Scientist: A tyrosine on a helix of the target sits among several side chains of this nanobody. The target is a DUF3237 family protein from Lachnospiraceae, with this sequence: MKTVELKALEVMEINVECRNIIEIGGNETGYQKVFQITGGDFQGEGIRGRVVPCGADWNIKYGYHGQGYGYILETQDGIHIVIENRGMYPCGQGGETRIWTSPSFFAPTGAYEYLNYGVYAAELHDVREEEGIRVRIVVYRLM

The starting nanobody is: DVQLVESGGGLVQPGGSLRLSCAASESDFELYYWAWYRQGPGEQRELVAVILTDGRENYADSVKGRFTISRDNAKNMVYLLMSNLRPEDTAVYYCNRLDSGPWGQGTQVTVSS

Predicted complex (target, then binder):
């Protein structure tokens, strides 16, 4: 087994605000929480705007940390883009562990359509915990 | 580091045409998406057109049908053919490989009667 280096371009940084956490609870198939998305912002080169307060992160813990689901970005020129961001990582890791996810985009025809054709990785960073969760997501496009 | 040199701007009447050029000192030029941005006075930089590695073209609604982006991988050049220009197209135009930098000095396009 050998390591390789891959080039990637930072595309955007997304800050997602989740203020309502709904505990579903557990059963034999997992433990589920729902993080209601209440807003946020995003910025990158030639693209910026807000996170629409719509949708949720449908988090399921199944021996591993769960996966996020789609949310909507609204650009400053009023274009809506769906992002689906999924990840899975081992439970019980400390706060220093990098959390990687694999986002994908649905952008309409127009200037932002290029988002649909990339292969992406993202790094997640939790910002605060007691009054809700703010997640900072740095999105990279592989070259 | 990459260097970007935009050229081809100028003063033009409404309805006129210009062809912008961007020379890029990038050894992996063909592996990047390339784009044109513009920035009007006191405004934020906005994405105008993108050309992908396979030649597909994306355009902002405000320029679709009037502007054409193209690339020449052999010469490391990106172009923007601008037709039927309007006063609202007045801006400094920049090329970029859809990343956080670097930026060139841009080329001024002024559309006035």
């Amino acid at each position: 087994m050998k390591t390789v280096e891959l080039k990637a371009l930072e595309v955007m940084e997304i800050n997602v605000e989740c203020r309502n956490i709904i505990e579903i609870g557990g059963n034999e198939t997992g433990y589920q929480k729902v993080f209601q998305i209440t807003g946020g912002d995003f910025q990158g080169e030639g693209i910026r705007g807000r996170v629409v307060p719509c949708g949720a992160d449908w988090n399921i813990k199944y021996g591993y940390h769960g996966q996020g689901y789609g949310y909507i970005l609204e650009t400053q020129d009023g274009i809506h883009i769906v992002i689906e961001n999924r990840g899975m990582y081992p439970c019980g890791q400390g706060g220093e562990t990098r959390i990687w996810t694999s986002p994908s985009f649905f952008a309409p025809t127009g200037a932002y359509e290029y988002l649909n054709y990339g292969v992406y990785a993202a790094e997640l960073h939790d910002v605060r915990e007691e009054e809700g969760i703010r997640v900072r997501i740095v999105v990279y496009r592989l070259m | 580091d990459v260097q970007l040199v935009e050229s081809g701007g100028g003063l033009v009447q409404p309805g006129g045409s210009l062809r912008l050029s961007c020379a890029a000192s990038e050894s992996d030029f063909e592996l990047y998406y390339w784009a044109w941005y513009r920035q009007g006075p006191g405004e934020q930089r906005e994405l105008v057109a993108v050309i992908l590695t396979d030649g597909r073209e994306n355009y902002a609604d405000s320029v679709k049908g009037r502007f054409t982006i193209s690339r020449d991988n052999a010469k490391n050049m990106v172009y923007l053919l601008m037709s039927n220009l309007r006063p609202e197209d007045t801006a400094v135009y920049y090329c970029n490989r859809l990343d956080s930098g670097p930026w060139g000095q841009g080329t001024q396009v002024t559309v006035s009667s």

Colleague: That is Tyr114, numbering sequentially along each chain rather than by an antibody scheme. The binder's Tyr33, Val50 and Leu98, one from each CDR loop, lie against it, and Asn58 hydrogen-bonds to its backbone. None of these binders has been made or tested, so structures and binding effects alike are predictions.

Scientist: Call the best design so far the incumbent. Give a verdict on alanine in place of the binder's Arg56, with isoleucine in place of Leu98: tighter, looser or the same?

Colleague: Looser, by prediction. In the incumbent, Arg56 in CDR2 rests on target Tyr117, and Leu98 in CDR3 on target Tyr114. The variant has no reliable pose, and either mutation could be responsible.

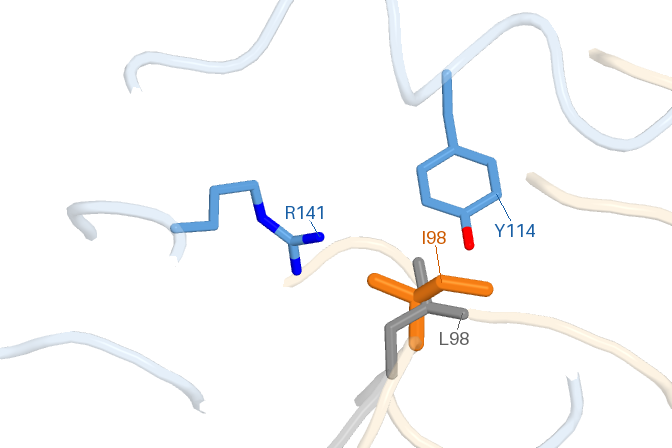
Isoleucine in place of Leu98 near target Tyr114 and Arg141, with the old side chain gray, the new one orange and target residues blue. In every panel, a dashed line is a polar contact in that particular model; the discussion ignores those that don't recur across predictions.

Scientist: Tell me if arginine in place of Asn58, with tryptophan in place of Arg97, compromises binding.

Colleague: Yes, predicted binding is badly compromised. Besides making its hydrogen bond, Asn58 touches target Ala111 and Glu113, while Arg97 only grazes target Leu9. The model cannot place the variant with confidence, so the cause stays open.

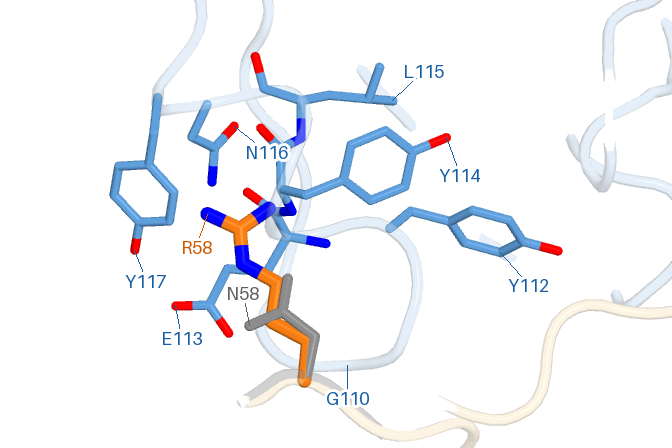
Arginine in place of Asn58, overlaid on the incumbent's pose near target Glu113, Tyr114 and Tyr117.

Scientist: What happens to affinity with leucine in place of Tyr59?

Colleague: Predicted affinity falls sharply, and no dependable pose emerges. Tyr59 in CDR2 makes a backbone-to-backbone hydrogen bond with target Ala111. Leucine has the same backbone groups, so that contact doesn't explain the loss.

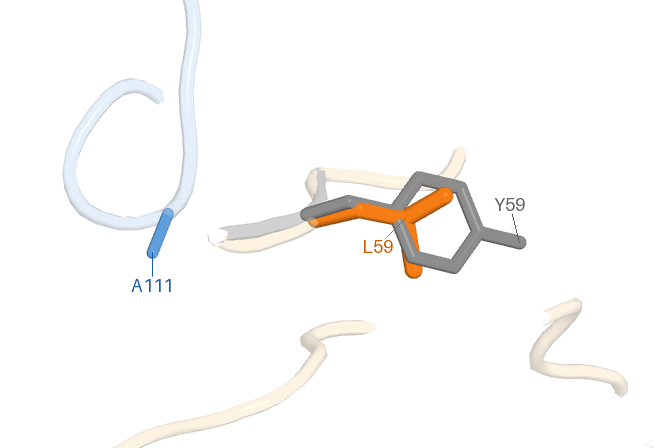
Leucine in place of Tyr59, overlaid on the incumbent's pose near target Ala111.

Scientist: I'm deciding whether to order valine in place of Leu98. Does it bind better or worse than the incumbent?

Colleague: Better; predicted binding improves, and this becomes the incumbent. Valine lies against target Tyr114 just as leucine does. Being shorter and branched nearer the backbone, it may fit beside the ring more comfortably.

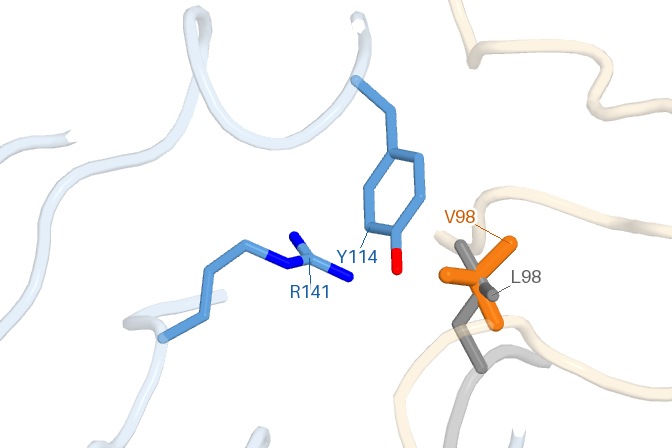
Valine in place of Leu98, near target Tyr114 and Arg141.

Scientist: If a variant were built with leucine in place of Tyr32 and alanine in place of Leu52, would it beat the incumbent?

Colleague: Probably not; they're predicted to be about even, so the incumbent stays. Leu32 in CDR1 keeps tyrosine's contacts with target Leu9 and Met143. Ala52 in CDR2 keeps target Tyr117 but loses Tyr114. New contacts may compensate: binder Asp28 meets target Met143, while binder Tyr33 touches target Tyr117 and Asn58 hydrogen-bonds to it.

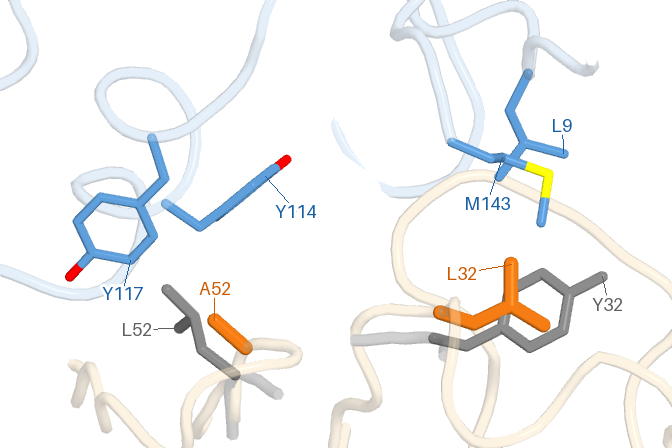
Leucine in place of Tyr32 and alanine in place of Leu52, near target Leu9, Tyr114, Tyr117 and Met143.

Scientist: Your verdict on tryptophan in place of Asn58, with tyrosine in place of Ser100?

Colleague: Much looser, the model says, with no trustworthy pose. Tryptophan may be too large where Asn58 meets the backbone of target Tyr114. But Ser100, which just brushes target Glu45, also gains a bulky ring.

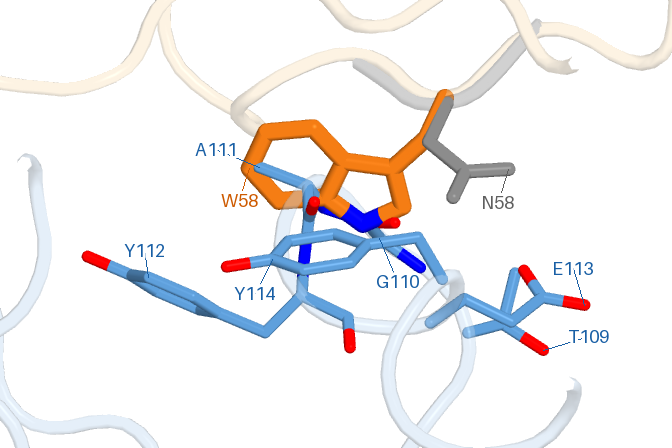
Tryptophan in place of Asn58, overlaid on the incumbent's pose near target Ala111, Glu113 and Tyr114.

Scientist: Does histidine in place of Tyr32, with glutamine in place of Asn58, compromise binding?

Colleague: Yes, severely in the prediction, and the new contacts are uncertain. Histidine offers target Leu9 and Met143 a smaller, more polar ring, and glutamine's extra carbon could misplace the amide that bonds to target Tyr114.

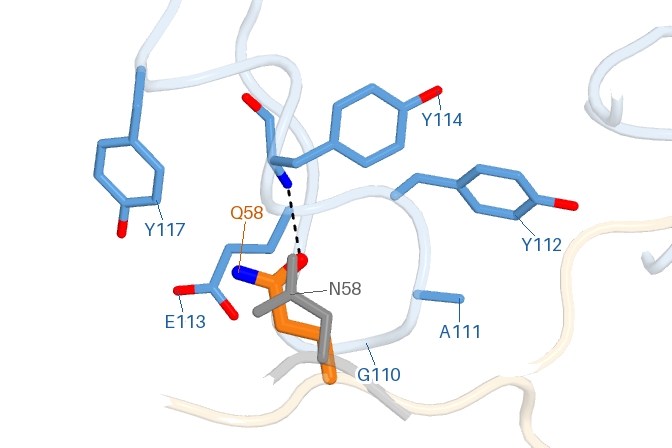
Glutamine in place of Asn58, near target Ala111, Glu113 and Tyr114.

Scientist: What happens to affinity with leucine in place of both Asp28 and Tyr32?

Colleague: Computed affinity falls steeply, with no settled pose. Leucine cannot form Asp28's salt bridge to target Lys7. Since Leu32 is tolerated alongside Ala52, suspicion falls on losing Asp28, though that mutation isn't isolated.

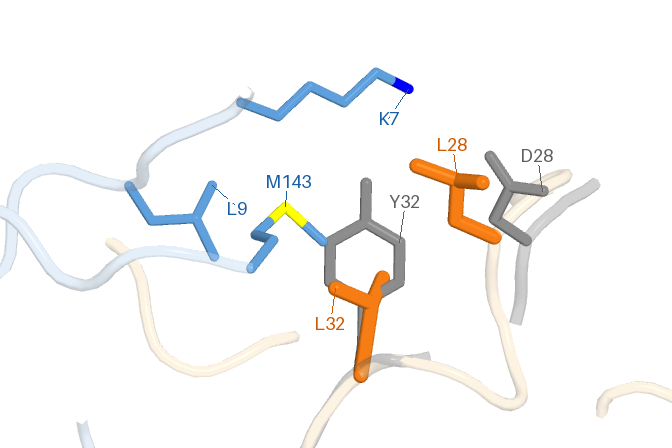
Leucine in place of Asp28 and Tyr32, overlaid on the incumbent's pose near target Lys7, Leu9 and Met143.

Scientist: Suppose I order methionine in place of Leu52. Better or worse?

Colleague: Neither; predicted binding is about the same, and leucine stays. Methionine, similarly hydrophobic, touches the same target residues, Tyr114 and Tyr117. Binder Ser100 also settles against target Glu45, without evident benefit.

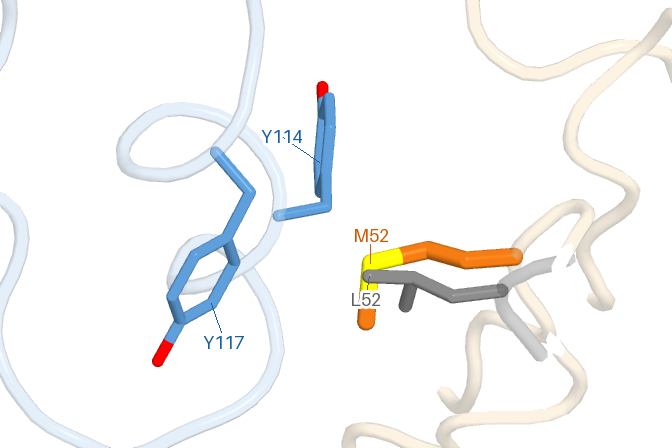
Methionine in place of Leu52, near target Tyr114 and Tyr117.

Scientist: Would a variant with isoleucine in place of Arg56 and lysine in place of Tyr59 beat the incumbent?

Colleague: Probably not; it's expected to fall far short, and its placement is unclear. Isoleucine may not lie along target Tyr117 as arginine's long chain can, and lysine removes the ring from the residue bonded to target Ala111.

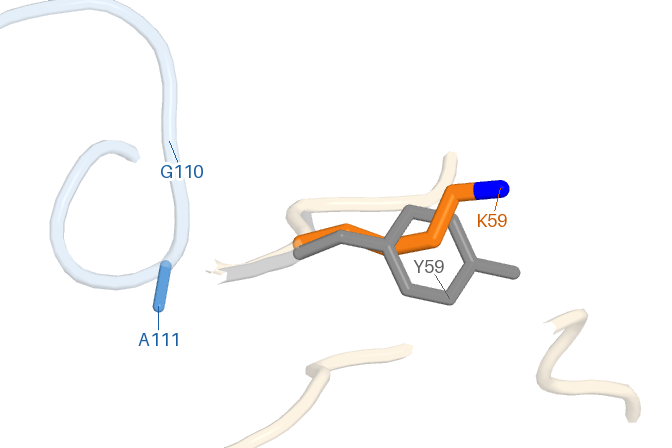
Lysine in place of Tyr59, near target Gly110 and Ala111.

Scientist: Tighter, looser or the same with valine in place of Asn58 and tyrosine in place of Asp99?

Colleague: Far looser, as modelled, with no credible pose. In the incumbent, Asp99 in CDR3 touches target Leu9 and Val11 and forms a salt bridge with Arg141. Tyrosine removes that charge and valine removes Asn58's amide, so either could contribute.

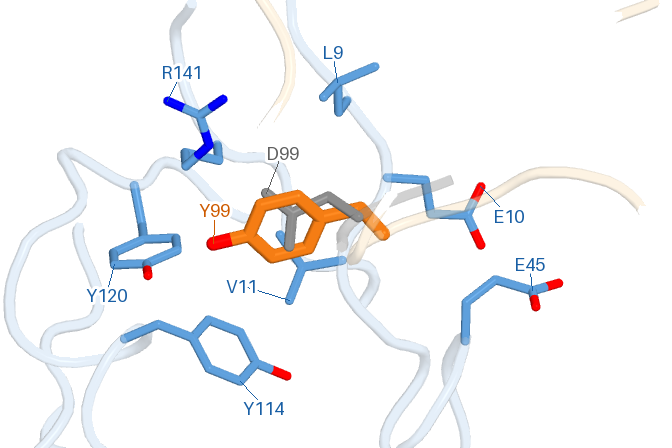
Tyrosine in place of Asp99, near target Leu9, Val11 and Arg141.

Scientist: Tell me if glycine in place of Arg56, with aspartate in place of Tyr59, compromises binding.

Colleague: Yes, the predicted loss is large, and the pose is unresolved. Glycine leaves no side chain to cover target Tyr117, while aspartate trades a ring for a negative charge near target Ala111. Their effects can't be separated.

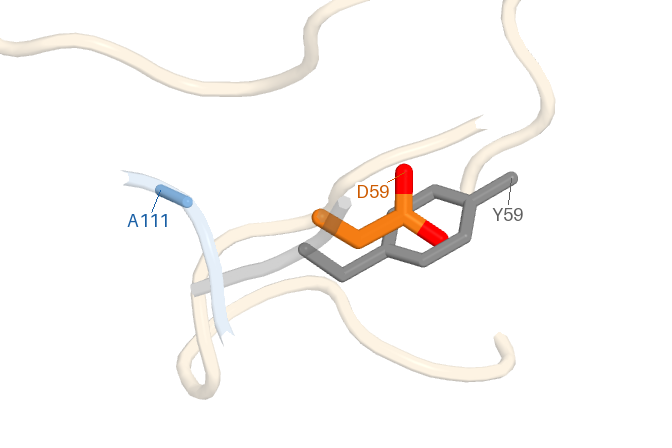
Aspartate in place of Tyr59, near target Ala111.

Scientist: How does affinity respond to tryptophan in place of Tyr59?

Colleague: Predicted affinity falls, although the backbone hydrogen bond to target Ala111 survives. The drop is milder than with leucine. Perhaps tyrosine's side chain supports this stretch of the binder in a way another ring only partly reproduces.

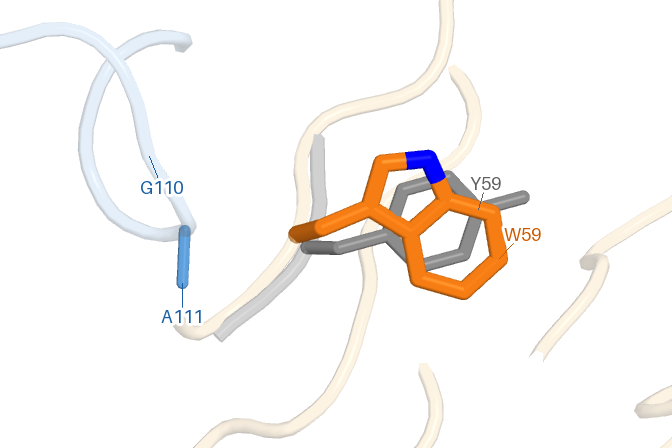
Tryptophan in place of Tyr59, near target Gly110 and Ala111.

Scientist: I'm weighing an order for lysine in place of Tyr33, with alanine in place of Ser100. Better or worse?

Colleague: Much worse; predicted binding drops, leaving no convincing pose. Tyr33 in CDR1 lies against target Tyr114 and Arg141, so lysine would remove a ring and bring positive charge near an arginine. That seems likelier to matter than Ser100's glancing contact with target Glu45, but both change together.

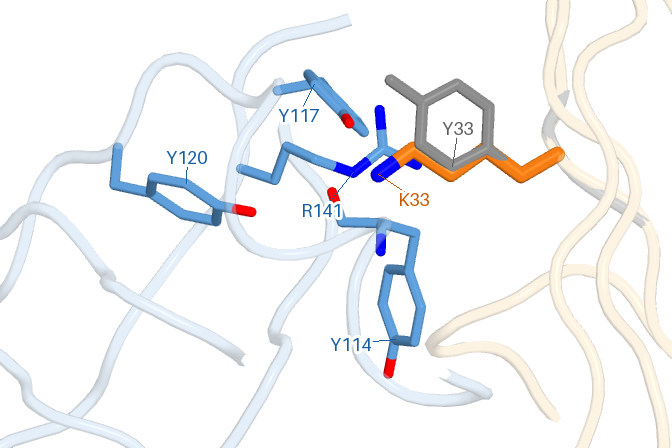
Lysine in place of Tyr33, overlaid on the incumbent's pose near target Tyr114, Tyr117 and Arg141.

Scientist: Assuming a variant were built with tryptophan in place of Tyr33 and lysine in place of Arg56, would it beat the incumbent?

Colleague: Most likely, yes, by prediction, and both mutations join Val98 in the new incumbent. Trp33 keeps target Tyr114 and Arg141 and also reaches Tyr117, which Lys56 touches as arginine does. Target Tyr114 gains contact with binder Leu47 and loses it with Leu52. The broader ring plausibly helps, though lysine may share the credit.

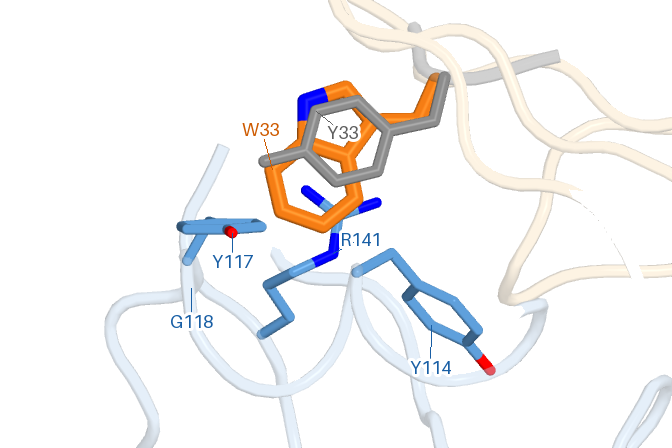
Tryptophan in place of Tyr33, near target Tyr114, Tyr117 and Arg141.

Scientist: Give a verdict on phenylalanine in place of Lys56, with valine in place of Asp99.

Colleague: Far looser in the prediction, with no firm placement. Valine cannot keep Asp99's salt bridge to target Arg141, and a rigid ring may fit against target Tyr117 less well than flexible lysine.

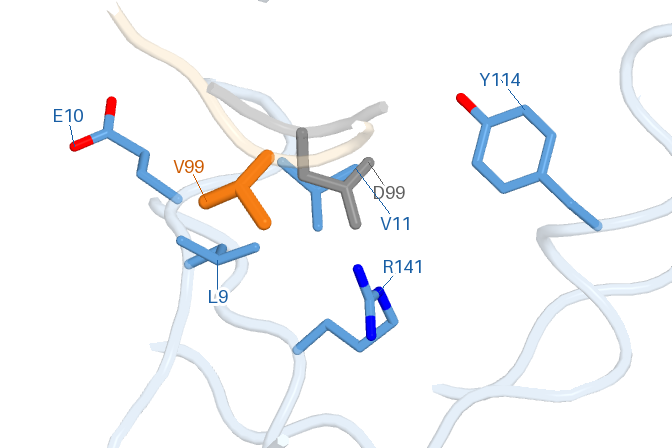
Valine in place of Asp99, overlaid on the incumbent's pose near target Leu9, Val11 and Arg141.

Scientist: Does tryptophan in place of Tyr32, with phenylalanine in place of Asn58, compromise binding?

Colleague: It doesn't; it strengthens predicted binding, and this becomes the incumbent. Trp32 keeps the contacts with target Leu9 and Met143. Phe58 gives up the hydrogen bond but still touches target Ala111 and Glu113, and now lies against Tyr114 and Tyr117. A ring of this size may more than repay the lost bond, although neither mutation is tried alone.

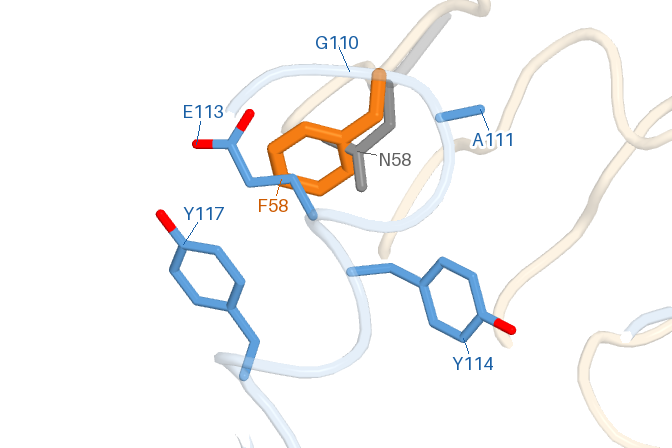
Phenylalanine in place of Asn58, near target Ala111, Glu113, Tyr114 and Tyr117.

Scientist: What happens to affinity with serine in place of Tyr59 and aspartate in place of Gly101?

Colleague: Modelled affinity falls. Ser59 keeps the backbone bond to target Ala111 but lacks the ring. Where Gly101 in CDR3 only skims target Glu45, Asp101 presses against it, bringing two negative charges together. Repulsion and the missing ring could both contribute.

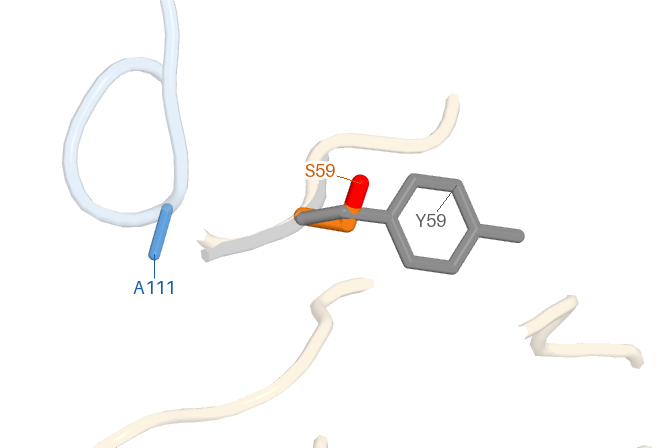
Serine in place of Tyr59, near target Ala111.

Scientist: Which design is best overall?

Colleague: The one carrying Trp32, Trp33, Lys56, Phe58 and Val98. It is predicted to bind far better than the start, with a confidently modelled interface. Its sequence is: DVQLVESGGGLVQPGGSLRLSCAASESDFELWWWAWYRQGPGEQRELVAVILTDGKEFYADSVKGRFTISRDNAKNMVYLLMSNLRPEDTAVYYCNRVDSGPWGQGTQVTVSS

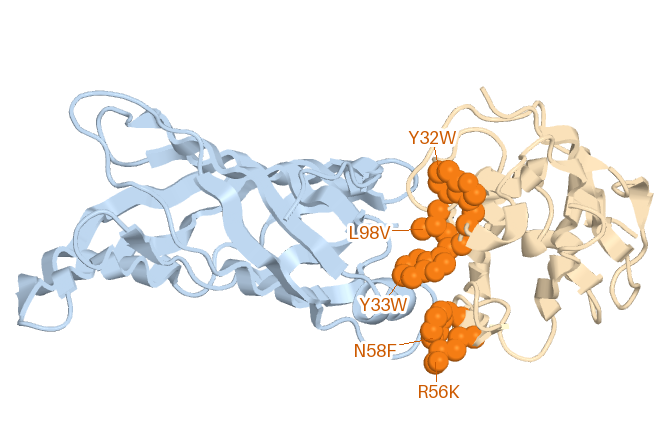
The whole final complex, with the target pale blue, the binder pale orange and side chains that differ from the start as orange spheres.

Scientist: So what does this target want from a binder?

Colleague: The predictions favor aromatic and hydrophobic cover for target Tyr114 and Tyr117. The binder supplies it with Trp33, Phe58 and a compact Val98, supported by Leu47, Val50, Leu52 and a long, flexible lysine or arginine at 56. Of the retained mutations, only valine's benefit is shown on its own. Binder position 52 tolerates some variation, and a large hydrophobic side chain at 32 suits target Leu9 and Met143.

Around that core, they favor keeping binder Asp99 opposite target Arg141, though it is only ever changed alongside another residue, and Tyr59 beside target Ala111, where every replacement tried fares worse. More tentatively, since the evidence comes from paired mutations, they favor keeping Asp28 and avoiding positive charge at binder position 33, negative charge at 101, and arginine, tryptophan, glutamine or valine at 58.